Minibinder substitutions against a bacterial TNase-like domain-containing protein

Target sequence: MRYRTRLITCGITAITLAFAAQAAALEQRVPARVKRVIDGDTFKVEARVWPGITAQANVRVRGVDTPEIRRAKCGEFERRRGRAARDFVRGVIGERVWLVNVTHGKFGRRVVASVLLADGRDLATLLLATGHAQPYRGGRRPKWC

Starting binder sequence: NYAEYFLFLQKIFKMAIEALAEEGGEGAEELAEEIAALLSELEEVFRRYQQNGELSEEDDELMKDIIRSFLKRMQ

Structure prediction before any mutation:
């Protein structure tokens, strides 16, 4: 019967999963110094990209959206919540963070990353738990009104 | 550890090339070719590091030049 073909397929799948798990265990963590919190889901860093070399980047926190401060579609109601989110991040983010799974969001100096605080907490999780952020995976932003 | 830096930069350079190919525009193909050349140099340094188990001072300085060139071109 065709049992041998299925076992070979299973073996290939297991090897692929092992490579994926090994790659995840080697996921790069980029140390970065926080330079400026722009809003609740965006901040500027200097990231160490090589020993002795830093690069400036704007980091967009993966998986969340916070209210806008400048061009808020829901007016001052949204801007107040945006400032509250920014102030929250300023209070918890600290001087140093780890950027995890860095990808390009916009061309140039903006990246998307998961953000680990120095104490190990995940910034997106904090923003969601406090109600400062909504889940966001790209595309159209959720409404803040 | 250097291996993590090499893997990160390799990923970043490849993503920059892909983004340029997707967006297009004037000069995008030439810039993508320039980044591809930098990526090729990076990968040669990485190969020497993997073979030797250490990074020479010469290759460390070469990597810094590669990164500075990338950052300047991506401004």
């Amino acid at each position: 019967m065709r049992y041998r073909t299925r076992l070979i397929t299973c073996g290939i799948t297991a090897i692929t999963l092992a490579f994926a798990a090994q790659a995840a265990a080697l996921e790069q963590r980029v140390p970065a110094r926080v330079k400026r919190v722009i809003d609740g889901d965006t901040f500027k860093v200097e990231a160490r990209v090589w020993p002795g070399i830093t690069a400036q980047a704007n980091v967009r926190v993966r998986g969340v959206d916070t209210p806008e401060i400048r061009r808020a579609k829901c007016g001052e109601f949204e801007r107040r919540r945006g400032r509250a989110a920014r102030d929250f991040v300023r209070g918890v983010i600290g001087e140093r963070v780890w950027l995890v799974n860095v990808t390009h969001g916009k061309f140039g100096r903006r990246v998307v990353a998961s953000v680990l605080l120095a104490d190990g907490r995940d910034l997106a999780t904090l923003l969601l738990a406090t109600g400062h952020a909504q889940p966001y995976r790209g595309g159209r932003r959720p409404k803040w009104c | 550890n250097y291996a993590e830096y090499f893997l990160f930069l390799q990923k970043i350079f490849k993503m920059a090339i892909e983004a340029l190919a997707e967006e297009g525009g004037e000069g995008a193909e030439e810039l993508a070719e320039e980044i591809a050349a930098l990526l090729s140099e990076l990968e040669e340094v990485f190969r020497r590091y993997q073979q030797n188990g250490e990074l020479s001072e010469e290759d460390d300085e070469l990597m810094k030049d590669i990164i500075r060139s990338f950052l300047k071109r991506m401004q």

All structures and binding outcomes described here were computational predictions, and none was measured experimentally.

The first step made Y5F and K64N in the starting binder, and predicted binding was greatly reduced. Y5, in helix 1, had rested against target R48, V49, W50 and P51, while K64, in helix 3, had lain against target W50 and I53. Phenylalanine lacks the tyrosine hydroxyl, and asparagine lacks lysine's long aliphatic stem. Either loss could have mattered, but the variant could not be placed reliably on the target. The starting design remained the baseline.

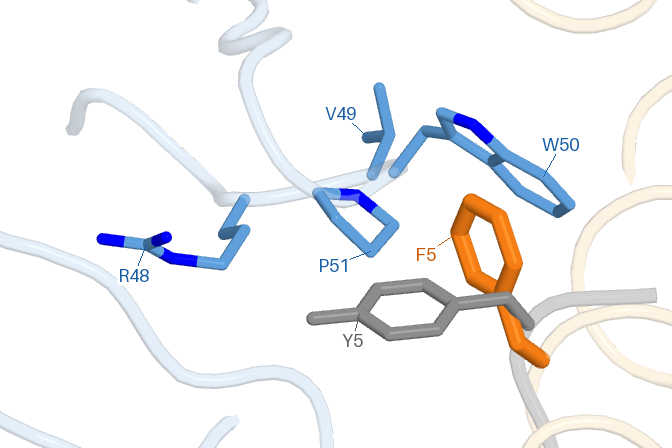
Y5F overlaid on the earlier pose near target R48, V49, W50 and P51, with the old side chain gray, the new one orange and target residues blue. The close-ups each come from a single predicted structure, whose polar contacts are dashed; the text follows the consensus of the predictions, so the two can differ.

With E4M, A19F and I67V, predicted binding was reduced. In helix 1, M4 grazed target R29 instead of Q28, and F19 only brushed target G105. In helix 3, the shorter V67 met target I53 rather than W50. Binder R68 also reached I53, but binder K11 lost its hydrogen bond to target N101. The new contacts apparently did not make up for the old, and the baseline stayed.

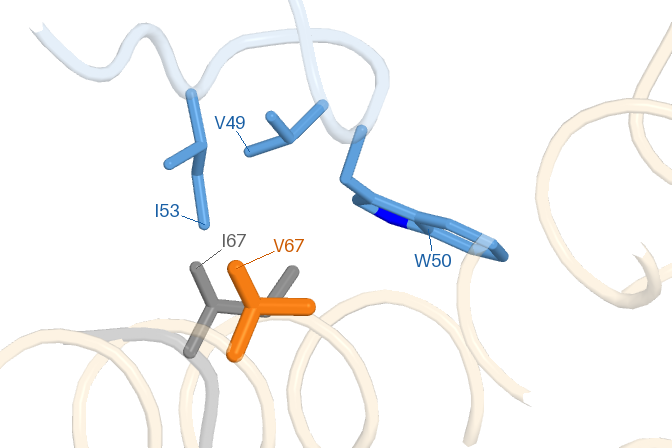
I67V with target V49, W50 and I53.

E4D, F8Y and L20F, all in helix 1, also reduced predicted binding and were dropped. F8 had sat among target Q28, V30, V49 and V102, whereas Y8 retained only V30. The pose moved, and binder K11 again lost its bond to N101. Neither D4 nor F20 made lasting contact. A hydroxyl may be a poor fit among these valines, although it was not tested alone.

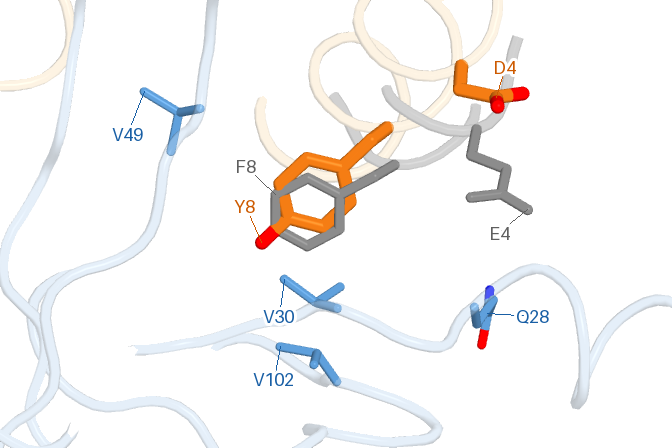
F8Y and E4D with target Q28, V30, V49 and V102.

Predicted binding was sharply reduced by F6H and E23M, leaving the baseline in place. F6 had lain against target W50, while E23, farther along helix 1, had no persistent contact. No dependable pose emerged. The smaller, more polar histidine was the likelier cause, since it would offer the tryptophan less hydrophobic surface.

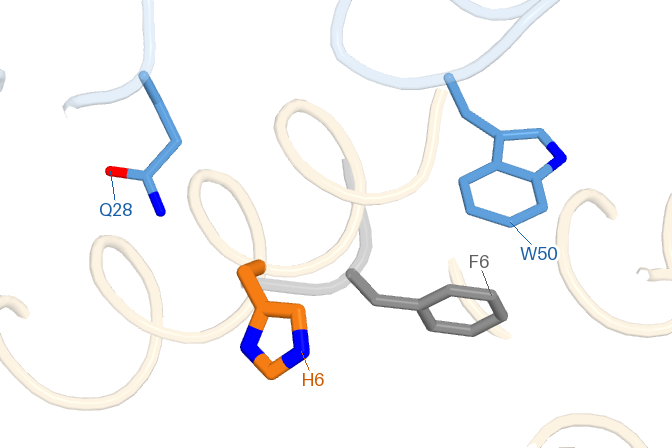
F6H overlaid on the earlier pose near target Q28 and W50.

Next came A19M and E23D, and predicted binding was improved. Neither original residue had held a contact with the target. M19 now reached target H104, and D23 lightly touched target F107. The long, flexible methionine probably extended the interface along helix 1, though the pair's effects were not separated. Both substitutions entered the baseline.

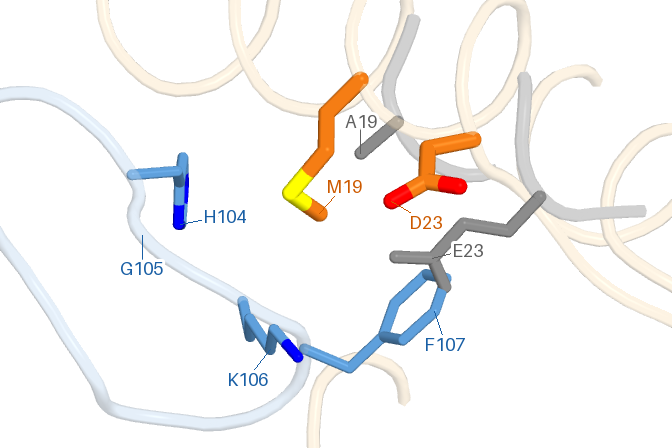
A19M and E23D with target H104, G105, K106 and F107.

L55N and L71Q greatly reduced predicted binding and were not kept. Binder L55, in a loop, had touched target W50. Binder L71, in helix 3, had rested on target A55 and made a backbone hydrogen bond to target R109. Both substitutions put polar amides where hydrocarbon had met the target, which may explain why no reliable complex was obtained.

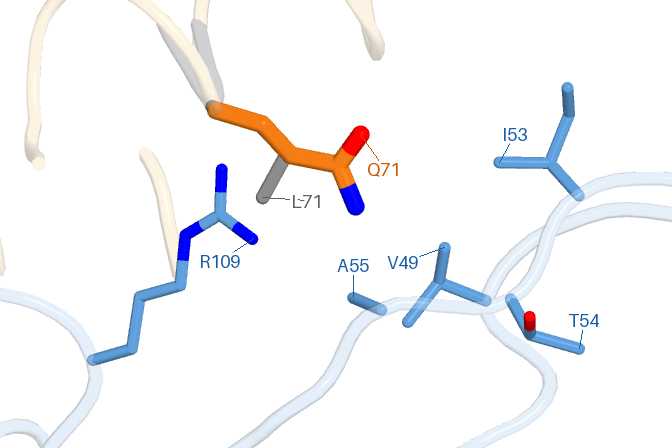
L71Q overlaid on the earlier pose near target I53, T54, A55 and R109.

For Y2F, F8Y and G24A, predicted binding was much reduced, and the baseline stood. Binder Y2 had covered target W50 and P51, F8 had nestled among the target valines, and loop residue G24 had made no steady contact. The variant's placement was too uncertain to interpret. F8Y had now appeared in two weaker predictions, but removing the Y2 hydroxyl or restricting the glycine loop could also have contributed.

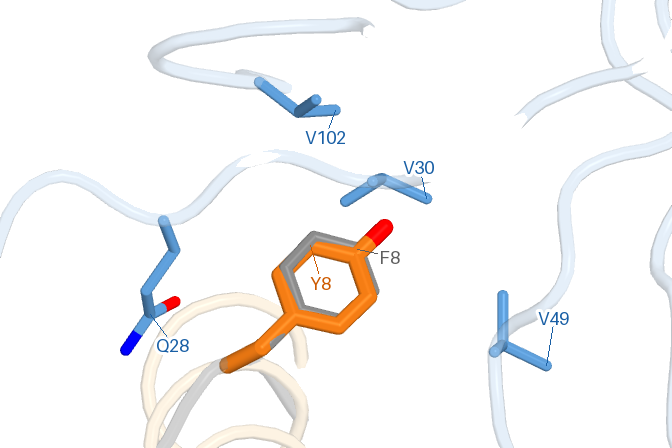
F8Y overlaid on the earlier pose near target Q28, V30, V49 and V102.

Combining K11V with M63Y strongly reduced predicted binding, so neither was retained. K11 had donated a hydrogen bond to target N101, which a valine side chain cannot do. M63, in helix 3, had fitted against target W50, where a rigid tyrosine ring might be harder to accommodate. Without a trustworthy pose, both explanations remained tentative.

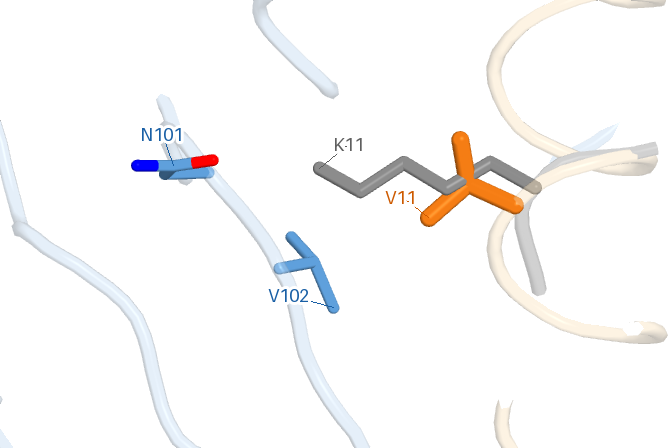
K11V overlaid on the earlier pose near target N101 and V102.

The step carrying L7S, L9I and L71Y greatly reduced predicted binding. S7 gave up a faint contact with target Q28, and I9 met target V49 where L9 had met W50. Y71 still touched target A55 but lacked the backbone hydrogen bond to R109. The leucines at 9 and 71 may have had better shapes for these sites, and the baseline was kept.

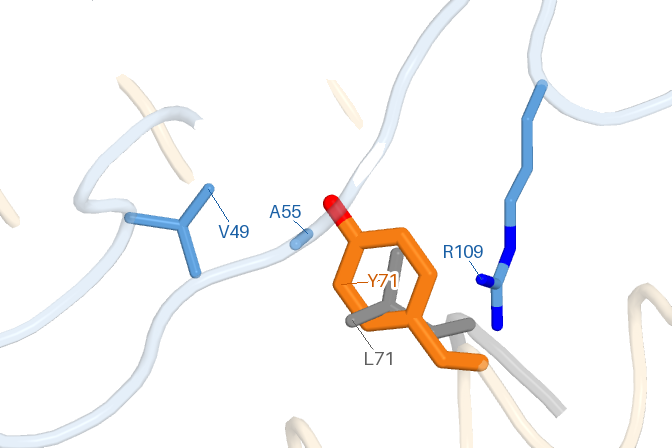
L71Y with target V49, A55 and R109.

After L7P, F8M and G24T, predicted binding was far lower and the baseline held. M8 kept target V30 and V49 but lost V102, and the binder shifted on the target. Neither P7 nor T24 made stable contact. Proline could have distorted helix 1, while methionine may have filled the valine patch less fully than a phenyl ring.

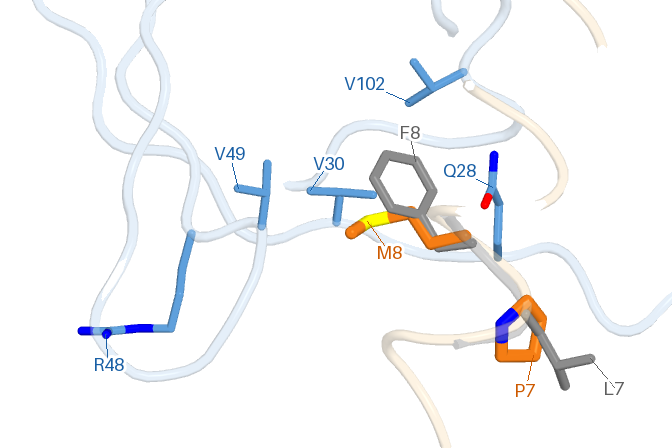
F8M and L7P with target Q28, V30, V49 and V102.

E4Q, I12M and K72R improved predicted binding. Q4 settled against target Q28, which E4 had only skimmed. I12 had touched target H104, while M12 also reached V102 and gained a backbone hydrogen bond to H104. In helix 3, R72 lost the lysine's marginal contact with target R109. The gain therefore seemed to come from helix 1, perhaps because unbranched methionine allowed a closer fit. All three were carried forward.

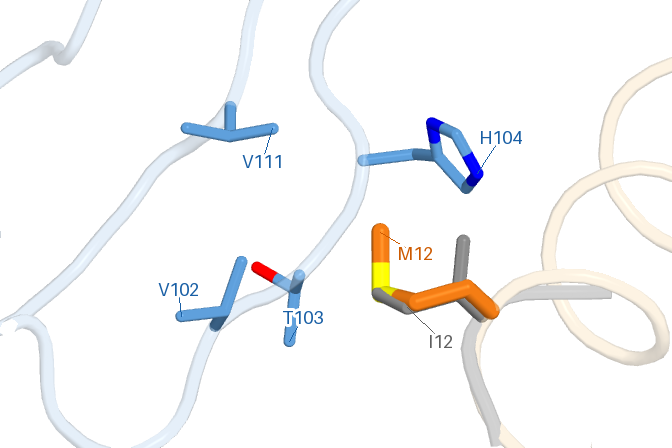
I12M with target V102, T103, H104 and V111.

Predicted binding was heavily reduced with F6L, A16V and K64N, which were discarded. F6 and K64 had both bordered target W50, and A16 had just reached target H104. No credible pose resulted. Losing an aromatic ring and shortening the lysine together could have uncovered W50, though the bulkier valine in helix 1 could not be ruled out.

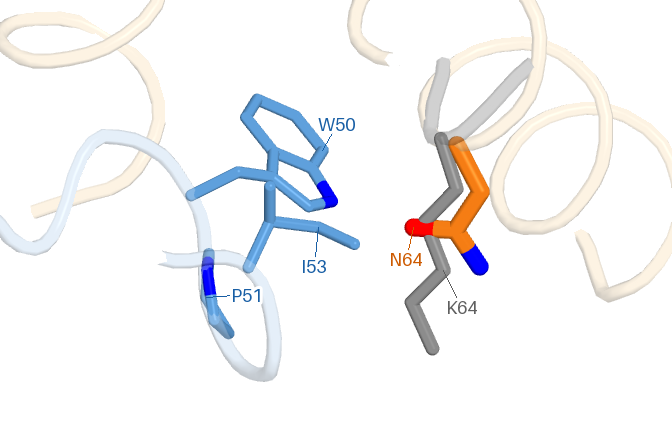
K64N overlaid on the earlier pose near target W50, P51 and I53.

With M15Q and L55I, predicted binding was improved. Q15 preserved the methionine's contacts with target T103 and H104 and added a hydrogen bond to the H104 backbone. Binder M19 and M74 also gained contact with target F107. Binder I55 no longer held against W50, so that loop contact appeared dispensable here. Glutamine, similar in reach to methionine but able to pair with exposed backbone, was the more plausible source of the gain. The pair joined the baseline.

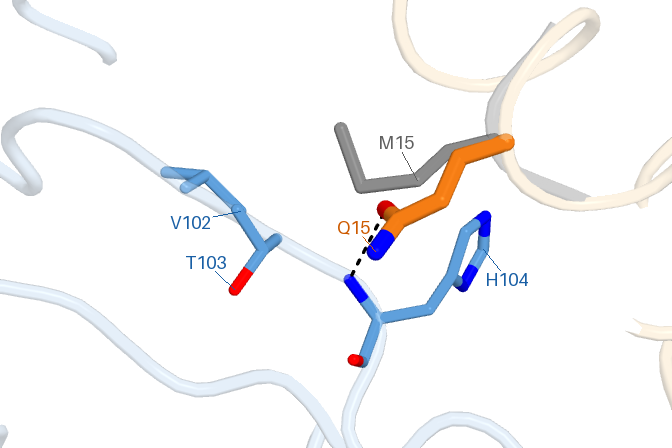
M15Q with target V102, T103 and H104.

F6W and L71I reduced predicted binding, and the baseline was retained. Binder W6 stayed against target W50, so the contacts revealed no clear cost there. L71 had engaged target A55 and R109, including the backbone hydrogen bond, but I71 only grazed A55. Branching closer to the backbone may have prevented the fit that leucine achieved.

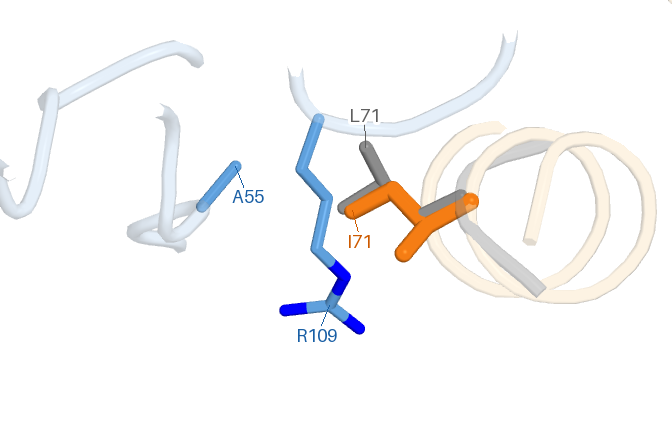
L71I with target A55 and R109, the old binder overlaid on the new pose.

Y5L with M63F produced a large reduction in predicted binding and was set aside. In the baseline, Y5 hydrogen-bonded to target R48 and spanned R48 through P51. Leucine could supply neither that bond nor the same flat surface, and F63 again replaced a flexible neighbor of target W50 with a ring. The pose was too uncertain to distinguish these effects.

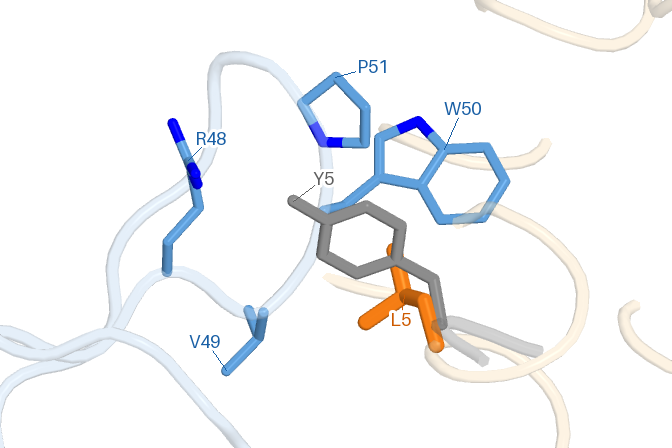
Y5L overlaid on the earlier pose near target R48, V49, W50 and P51.

Under Y5E and F6V, predicted binding was greatly reduced, and the baseline stayed. E5 formed a salt bridge with target R48 and touched W50, but lost V49 and P51. V6 still met W50. Elsewhere, binder F8 gained target Q28, and I67 and R68 gained target I53, while Y2 lost target P51, and M19 and L20 lost target F107. A charge pair apparently could not compensate for removing two aromatic rings.

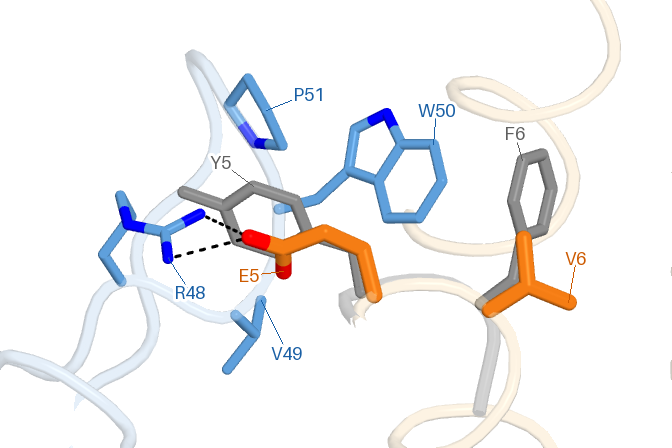
Y5E and F6V with target R48, V49, W50 and P51.

K11Y and M19S sharply reduced predicted binding and were not adopted. Y11 leaned on target T103 but lost the lysine's hydrogen bonds to N101 and the V102 backbone. The small S19 reached none of target H104, K106 and F107, all of which M19 had touched. Binder Q15 also lost its bond to H104, and L20 and M74 lost F107, suggesting that this whole side of the interface had loosened.

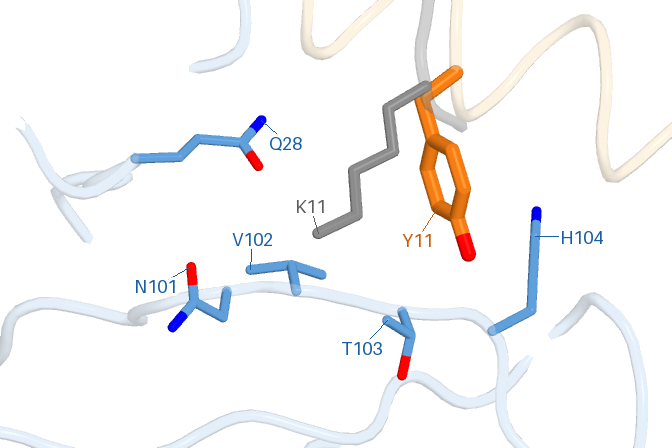
K11Y with target N101, V102, T103 and H104.

The best design carried E4Q, I12M, M15Q, A19M, E23D, L55I and K72R. Its predicted binding was greatly improved over the start, and its interface was modelled with confidence.

Final binder sequence: NYAQYFLFLQKMFKQAIEMLAEDGGEGAEELAEEIAALLSELEEVFRRYQQNGEISEEDDELMKDIIRSFLRRMQ

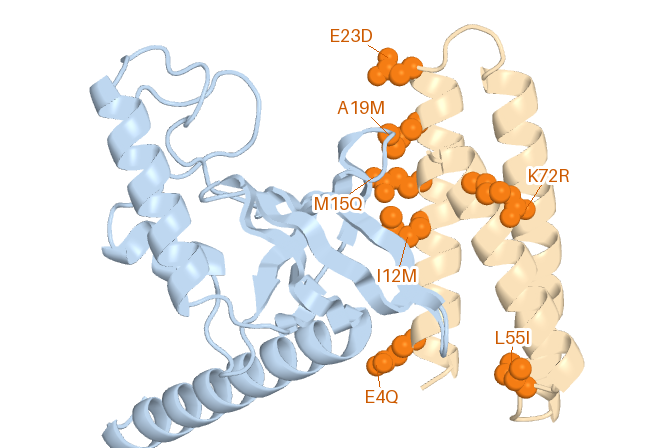
The final complex, with the target pale blue, the binder pale orange and side chains that differ from the start shown as orange spheres.

Overall, the predictions favored enclosing target W50 with binder aromatics Y2, Y5 and F6, the aliphatic side chains of L9, M63, K64 and I67, and a hydrogen bond from D60. Tyrosine at 5 offered both a broad ring and a bond to target R48, while phenylalanine at 8 suited target V30, V49 and V102. Along target N101 to F107, the preference was for long, flexible side chains: hydrogen-bond donors at binder 11 and 15, methionines at 12 and 19, and hydrophobic L20 and M74 against F107. At the edges, binder Q4 bonded to the target L26 backbone, and L71 fitted target A55 and R109.

The predictions argued against shrinking the aromatics at binder 5 and 6, replacing F8, K11 or L71, putting a ring at 63, shortening 19, 64 or 67, and placing proline in helix 1. Because every step combined substitutions, these preferences were inferences from contacts and recurring patterns rather than isolated effects.